Designing a minibinder against an anti-sigma factor antagonist

The starting design is a 77-residue minibinder that lays its first and third helices against an anti-sigma factor antagonist from a Candidatus Rokubacteria bacterium. All structures here are computed rather than measured, so read every effect on binding as a prediction.

Target: MDAKVDRDGTIIVLSLEGAIDVASAPQLKAQFDQLLAHAAPKLLVDLGRVPYIDSYGLGIIMQAVKIARRSGGDVRLCAPCQDVRTILDITGFSKHLSIVPSRNVALSSWGGEAKWSTDEPADTGRPDRPARRRASE

Starting binder: SELYRAFRRLLRYAVRQVEAAARHGARRRDVRRFRRELRRLEEEEEEADEDDDPAIRRLEPRLGRVLRRQVFVFASQ

Predicted complex (target, then binder):
Amino acid sequence: MDAKVDRDGTIIVLSLEGAIDVASAPQLKAQFDQLLAHAAPKLLVDLGRVPYIDSYGLGIIMQAVKIARRSGGDVRLCAPCQDVRTILDITGFSKHLSIVPSRNVALSSWGGEAKWSTDEPADTGRPDRPARRRASE
Amino acid sequence: SELYRAFRRLLRYAVRQVEAAARHGARRRDVRRFRRELRRLEEEEEEADEDDDPAIRRLEPRLGRVLRRQVFVFASQ
Repeated sequence: MDAKVDRDGTIIVLSLEGAIDVASAPQLKAQFDQLLAHAAPKLLVDLGRVPYIDSYGLGIIMQAVKIARRSGGDVRLCAPCQDVRTILDITGFSKHLSIVPSRNVALSSWGGEAKWSTDEPADTGRPDRPARRRASE
Repeated sequence: SELYRAFRRLLRYAVRQVEAAARHGARRRDVRRFRRELRRLEEEEEEADEDDDPAIRRLEPRLGRVLRRQVFVFASQ
């Protein structure tokens, strides 16, 4: 598995190539640990050159999403091939993920001016996470 | 049907995951349990007609649940 990191403004893009399996999963985890080690991370994982993901890889991705959201950020996925998309759908993971068809779509939607005043009022107590409403789903 | 073929591809994927996990030292009890569950799903699918979409649709949530459990069990080991 090859990994390449780019930046587009505040968004970090992690582009992966090759199978994500038990042999490559530790490398992926180390990348996520590095890239998510700040508040409100915005990470896009480009799956366009990933033909296969096993349960180890999926577990690492799901944990990365959880960690990012806990810090007020997110991990988004783009361009999964059909086989990978089918796995995400049947496991039910896609219901908890932001998956978009392309890198450009993902960068466009994150790049919009965030006027989070429409997300207020935030939690009146101690908000560990900003109020994040699911899209009208 | 296409639903039947898609289900068979996912079942093979699930088996491949168990065998890979066994090679990488997953606990033998977990490997044996998943093998048994997948064999049951395979037997039920073989009893269904290839065009019996309602029968396959009944099995689909169970396979999805097995696949999700594989993630939590194997990724933690």

On binder helix 1, Arg9 forms a salt bridge with target Asp83, while Leu10, Arg16 and His24 meet target Thr86, Tyr52 and Val22, respectively. Binder Tyr13 and Gln17 hydrogen-bond to target Ile53 and Ser55. On helix 3, Arg68 hydrogen-bonds to the backbone of target Thr91, Val71 nestles among target Ser55, Leu58 and Phe93, Phe72 also meets Phe93, and Phe74 rests against target Tyr56. Each design below makes replacements in the binder and is compared with the parent sequence, the best one so far.

1. Is it correct to say that Glu60Lys outperforms the parent sequence? No, predicted binding is on par. On helix 3, glutamate only grazes target Ile90, whereas lysine lies against it. Neither that contact nor the reversed charge seems to matter much, and Glu60 stays.

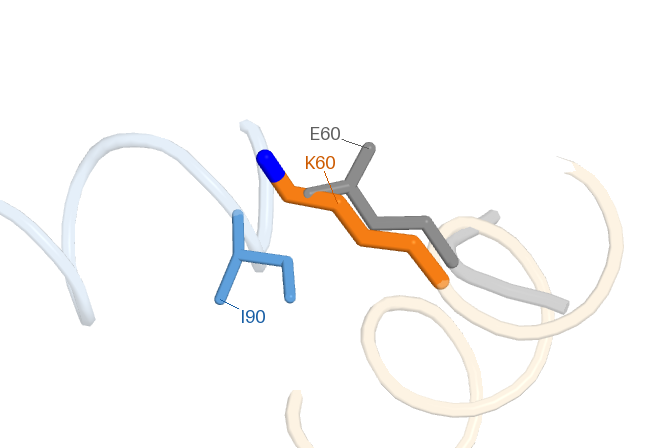
Glu60Lys beside target Ile90, with the old side chain gray, the new one orange and target residues blue. Dashes in these pictures mark polar contacts in a single prediction; only those that persist from model to model count as bonds in the text.

2. Suppose Gly64Arg/Val71Glu were introduced: what would happen to binding? It would probably weaken drastically. No reliable pose emerges, so the new contacts are unknown. Gly64 lies close to target Ile90 and Thr91, and Val71 has largely nonpolar surroundings. Crowding by arginine or burial of glutamate's charge could be responsible, and neither is kept.

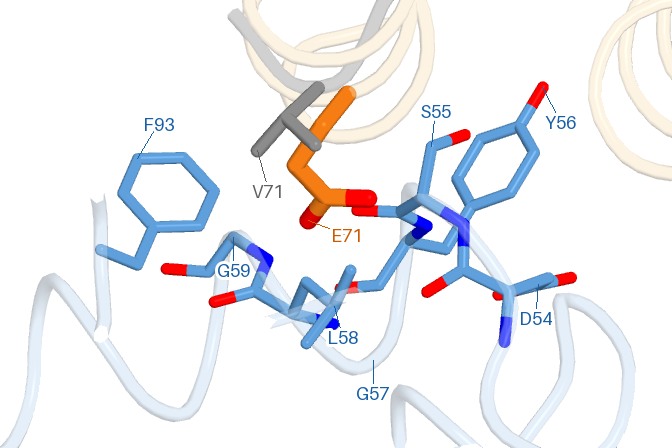
Val71Glu laid onto the parent pose, near target Ser55, Leu58 and Phe93.

3. How does Leu67Thr/Ala75Gly stack up against the parent sequence? Behind it, in the prediction. Leu67 skims target Ile90 and Thr91, while threonine engages only Thr91. Glycine gives up a faint contact with target Gly59, and binder Phe72 leaves target Phe93, although binder Leu63 gains target Ile90. Both new residues are less favorable in helices, which may contribute. The pair is dropped.

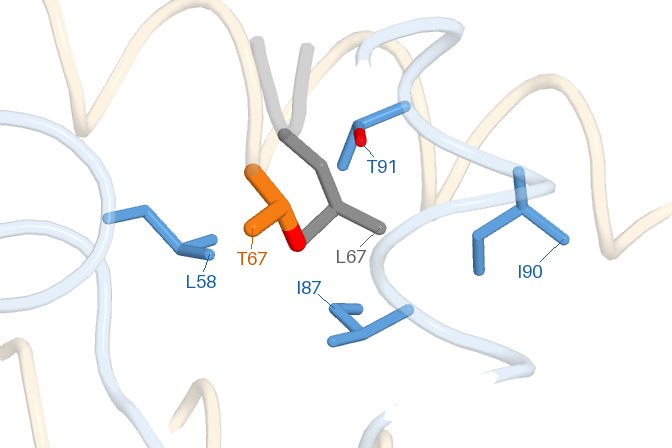
Leu67Thr with target Leu58, Ile87, Ile90 and Thr91.

4. Would you say Leu67Met pushes affinity up or down? Up, according to the model. Where leucine makes only glancing contacts, methionine settles against target Ile87, Ile90 and Thr91. Its long, flexible, unbranched side chain apparently fills this mostly hydrophobic patch better. This design becomes the parent sequence.

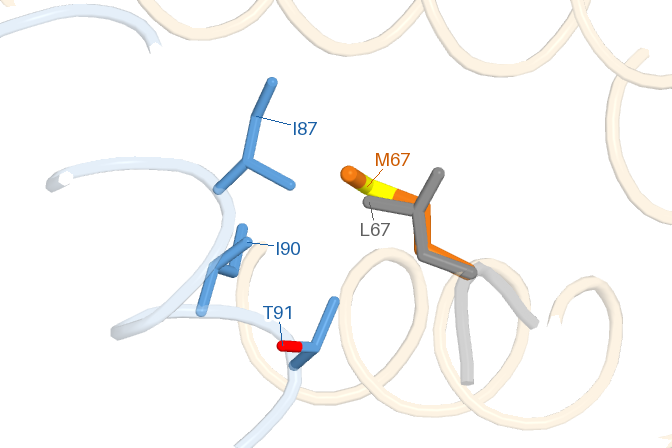
Leu67Met with target Ile87, Ile90 and Thr91.

5. With Met67 in place, does Glu60Lys outperform the parent sequence? No, computed binding is again level. Lysine once more makes fuller contact with target Ile90 than glutamate does, without evident benefit, so Glu60 remains.

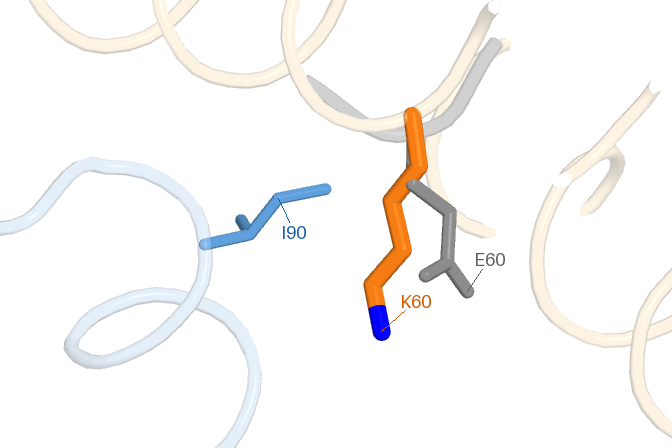
Glu60Lys near target Ile90.

6. What would happen to binding if Arg68Leu were introduced? It is predicted to fall sharply. Leucine still touches target Phe93, but it cannot replace arginine's hydrogen bond to the backbone of target Thr91. That bond may help anchor helix 3, and Arg68 is retained.

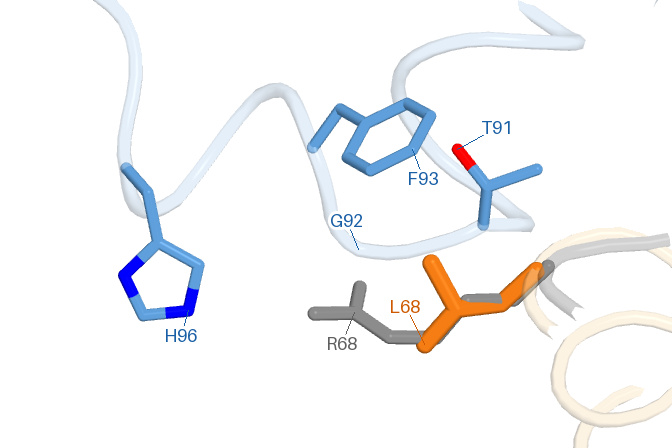
Arg68Leu with target Thr91, Gly92, Phe93 and His96.

7. How does His24Ala/Phe74Trp compare with the parent sequence? Roughly level in modeled binding. Alanine loses histidine's contact with target Val22, and tryptophan only brushes target Ser55 and Tyr56, where phenylalanine rests against Tyr56. Binder Gln17 also loses a hydrogen bond to Ser55. These contacts seem dispensable in this combination, but the pair is not adopted.

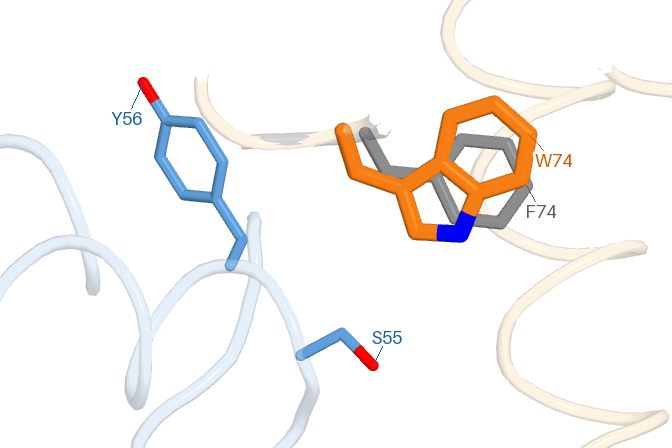
Phe74Trp with target Ser55 and Tyr56.

8. Do you expect Arg68Ala/Phe74Met to move affinity up or down? Down, in the prediction. Alanine touches target Thr91 and Phe93 without the backbone hydrogen bond. Methionine keeps target Tyr56 and adds Ser55, while binder Gln17 loses a bond to that serine. Losing arginine is a plausible cause, given design 6, though the replacements are not separated. Both are discarded.

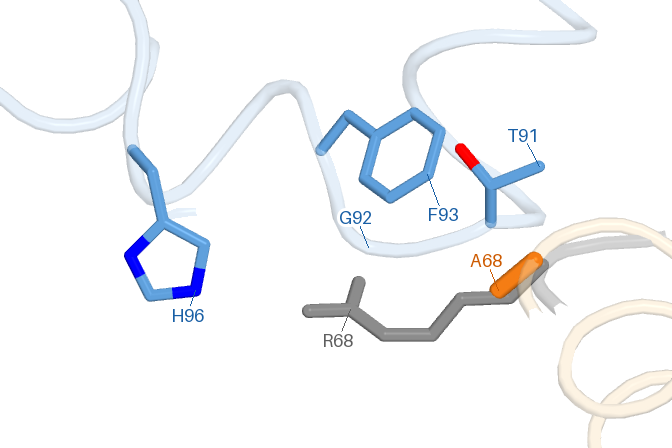
Arg68Ala with target Thr91, Gly92, Phe93 and His96.

9. Is it fair to say that Ala21Ser outperforms the parent sequence? No, it is predicted to underperform. On helix 1, alanine just reaches target Tyr56, whereas serine lies against it and forms a hydrogen bond. The contacts do not explain the decline; perhaps the bond fails to repay the cost of stripping water from the hydroxyl. Ala21 stays.

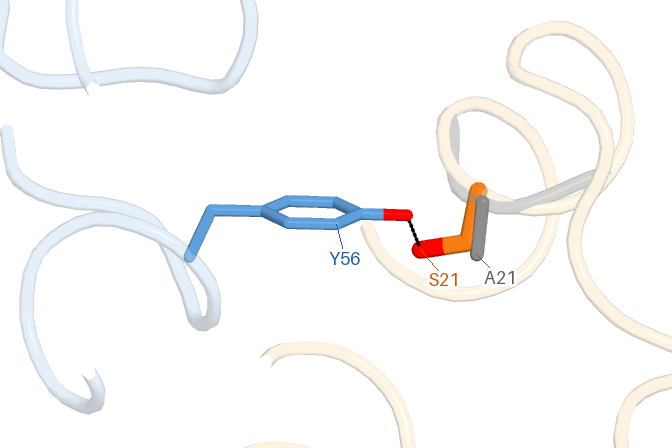
Ala21Ser beside target Tyr56.

10. Suppose the binder carried Met67Ile/Ala75Gly: how would binding respond? It would probably weaken. Isoleucine keeps target Thr91 but loses Ile87 and Ile90, while glycine retains alanine's faint contacts. The shorter, branched side chain may lack methionine's reach, though glycine could also loosen the helix. The parent sequence stands.

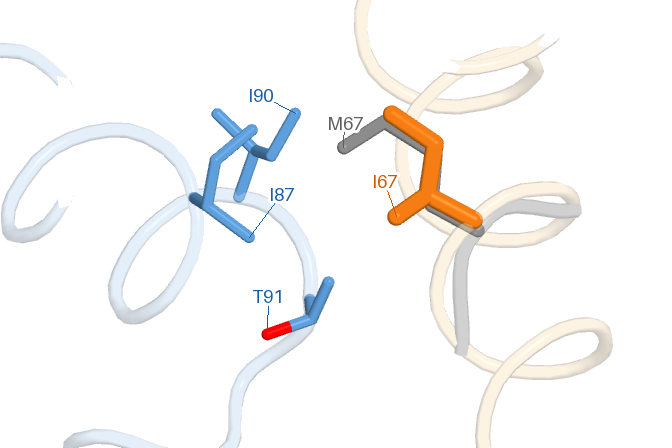
Met67Ile with target Ile87, Ile90 and Thr91.

11. Where does His24Ile stand against the parent sequence? About even in computed binding. Histidine contacts target Val22, and isoleucine contacts target Tyr56 instead. Together with design 7, this suggests a tolerant position near the end of helix 1. His24 is left in place.

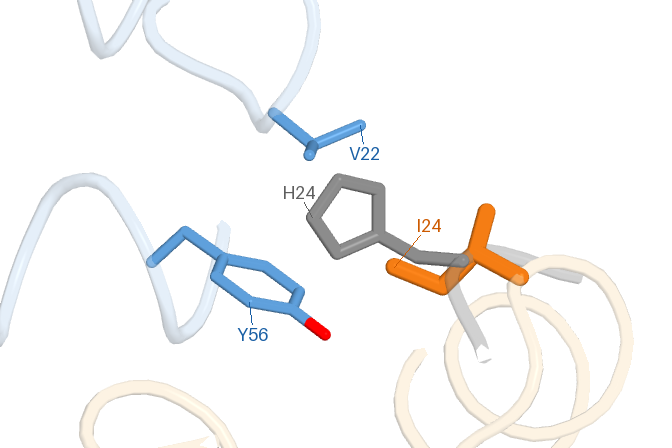
His24Ile with target Val22 and Tyr56.

12. Which way do you think Leu10Phe pushes affinity? Steeply down, the model predicts. Leucine meets target Thr86 and Ile90, whereas phenylalanine meets Asp83, Thr86 and Ile87. Binder Tyr13 bonds to target Asp83 instead of the Ile53 backbone, binder Gln17 loses a bond to target Tyr52, and binder Met67 loses Ile90. The bulky ring seems to disturb its neighbors, so Leu10 stays.

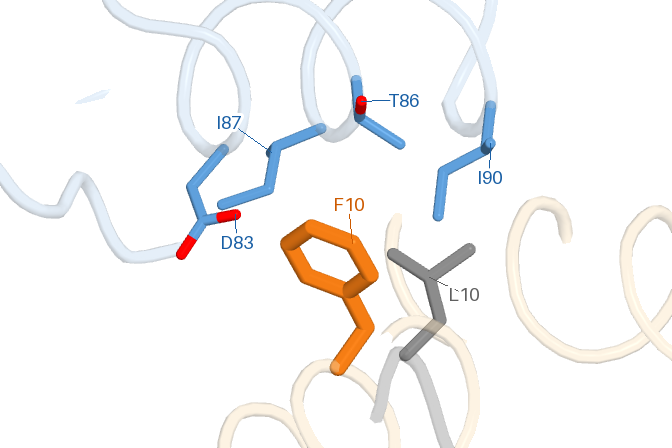
Leu10Phe with target Asp83, Thr86, Ile87 and Ile90.

13. Is it correct to say that Met67Ala improves on the parent sequence? No, predicted binding is far weaker. Methionine's contacts with target Ile87, Ile90 and Thr91 shrink to a faint touch on Thr91. This single replacement supports the idea that the patch needs filling, and Met67 is kept.

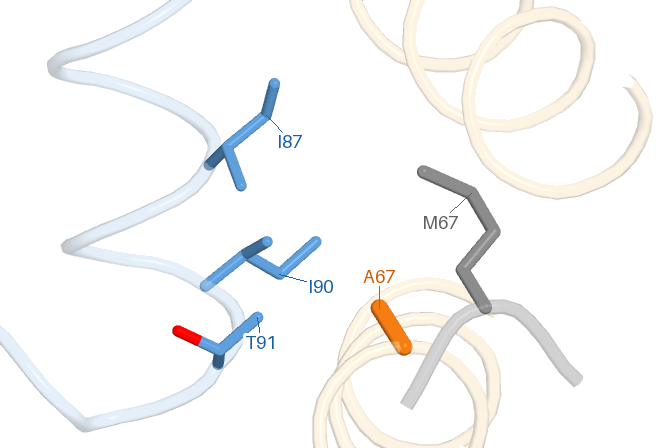
Ala in place of Met67, with target Ile87, Ile90 and Thr91.

14. If Ala75Glu were introduced, what would binding do? It would likely weaken. Alanine sits lightly against target Ser55, Tyr56 and Gly59, but glutamate finds no stable partner. Binder Leu10 and Ala21 gain contacts, yet Tyr13 and Gln17 lose their bonds to target Ile53 and Tyr52. A larger, charged residue may unsettle the fit, and Ala75 remains.

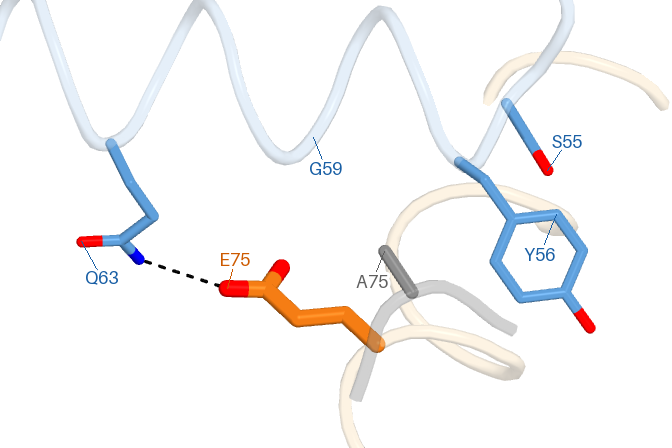
Ala75Glu with target Ser55, Tyr56, Gly59 and Gln63.

15. How does Gln70Asp/Phe74Val stack up against the parent sequence? Far behind in predicted binding. Gln70's light contact with target Ser55 and Phe74's contact with target Tyr56 both vanish, the binder shifts, and its Gln17 loses a bond to Ser55. Shortening both side chains may leave this end of helix 3 unsupported. Neither replacement goes forward.

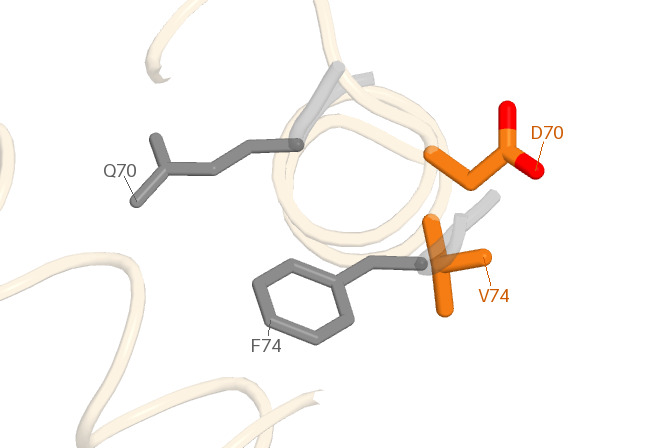
Gln70Asp/Phe74Val, with the parent binder laid onto the variant's pose and no target residues drawn.

16. In your view, does Ala6Glu/Ala20Ile push affinity up or down? Up, by the model's estimate. Neither alanine on helix 1 has a lasting target contact. Glutamate now grazes target Thr86, and isoleucine lies against target Val22 and Tyr56, although binder Gln17 loses a bond to Ser55. The added hydrophobic contact is a plausible explanation, but neither replacement is tested alone. Both join Met67 in the parent sequence.

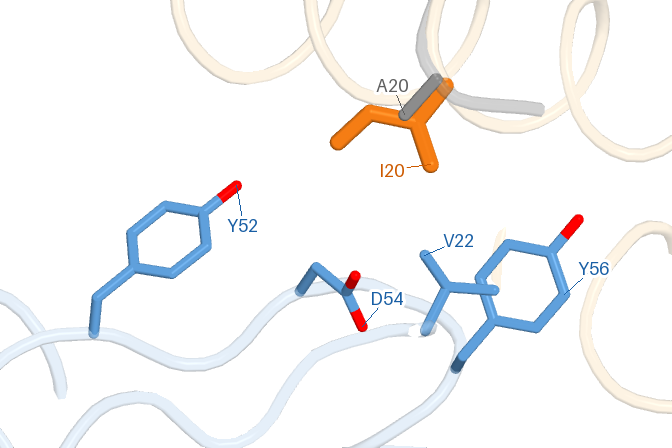
Ala20Ile with target Val22, Tyr52, Asp54 and Tyr56.

17. Can we say that Arg16Tyr/Val71Met outperforms the parent sequence? No, it is predicted to do much worse. Tyrosine, like arginine here, only skims target Tyr52. Methionine keeps valine's contacts and adds target Thr91, but binder Arg68 loses its bond to that residue's backbone. Crowding by methionine is possible, though tyrosine cannot be ruled out. The pair is dropped.

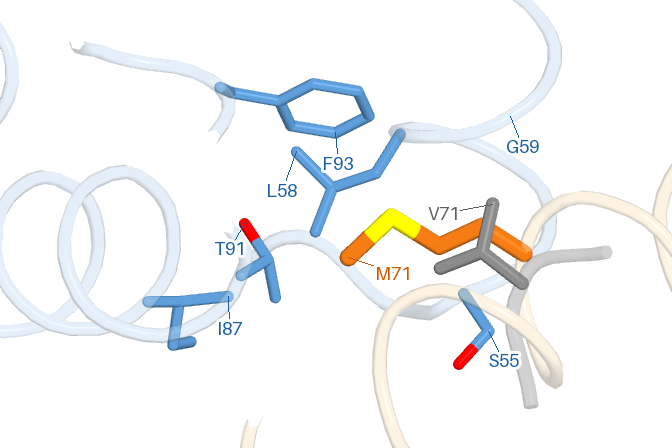
Val71Met with target Ser55, Leu58, Thr91 and Phe93.

18. Suppose Arg68Trp were introduced: what would become of binding? It would probably weaken. Tryptophan keeps the contact with target Phe93 and loses the bond to the Thr91 backbone, while binder Leu10 gains target Ile90. Leucine, alanine and tryptophan all forfeit that bond, suggesting that nonpolar contact cannot substitute for it. Arg68 stays.

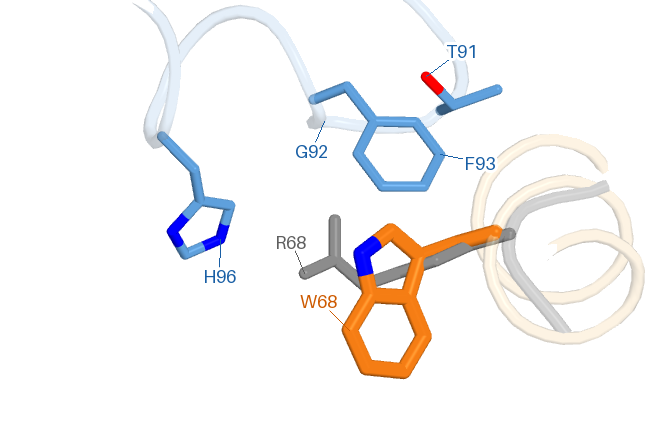
Arg68Trp with target Thr91, Gly92, Phe93 and His96.

The best design overall is design 16, which carries Ala6Glu/Ala20Ile/Leu67Met. It is predicted to bind better than the start, with a confidently modeled interface.

Final binder: SELYREFRRLLRYAVRQVEIAARHGARRRDVRRFRRELRRLEEEEEEADEDDDPAIRRLEPRLGRVMRRQVFVFASQ

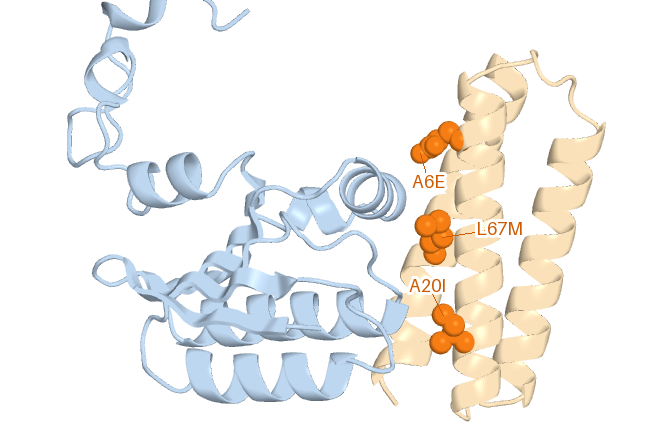
The final complex, with the target pale blue, the binder pale orange and side chains that differ from the start as orange spheres.

On helix 3, the predictions favor a long, flexible hydrophobic side chain at binder position 67, with methionine covering target Ile87, Ile90 and Thr91. They also favor Arg68 for its bond to the Thr91 backbone. Compact Val71 against target Leu58 and Phe93 and a large residue at 74 near target Tyr56 look worth keeping, though the evidence comes from paired replacements.

On helix 1, the favored design retains Arg9 opposite target Asp83, Leu10 against Thr86, and the hydrogen bonds of Tyr13 and Gln17 to target Tyr52, Ile53 and Ser55. It adds Ile20 against target Val22 and Tyr56, together with Glu6. Binder positions 24 and 60 appear tolerant. The predictions argue against phenylalanine at 10, serine at 21, glutamate at 75, short side chains at 67 and loss of arginine at 68, and they favor snug hydrophobic contacts that leave the backbone hydrogen bonds intact.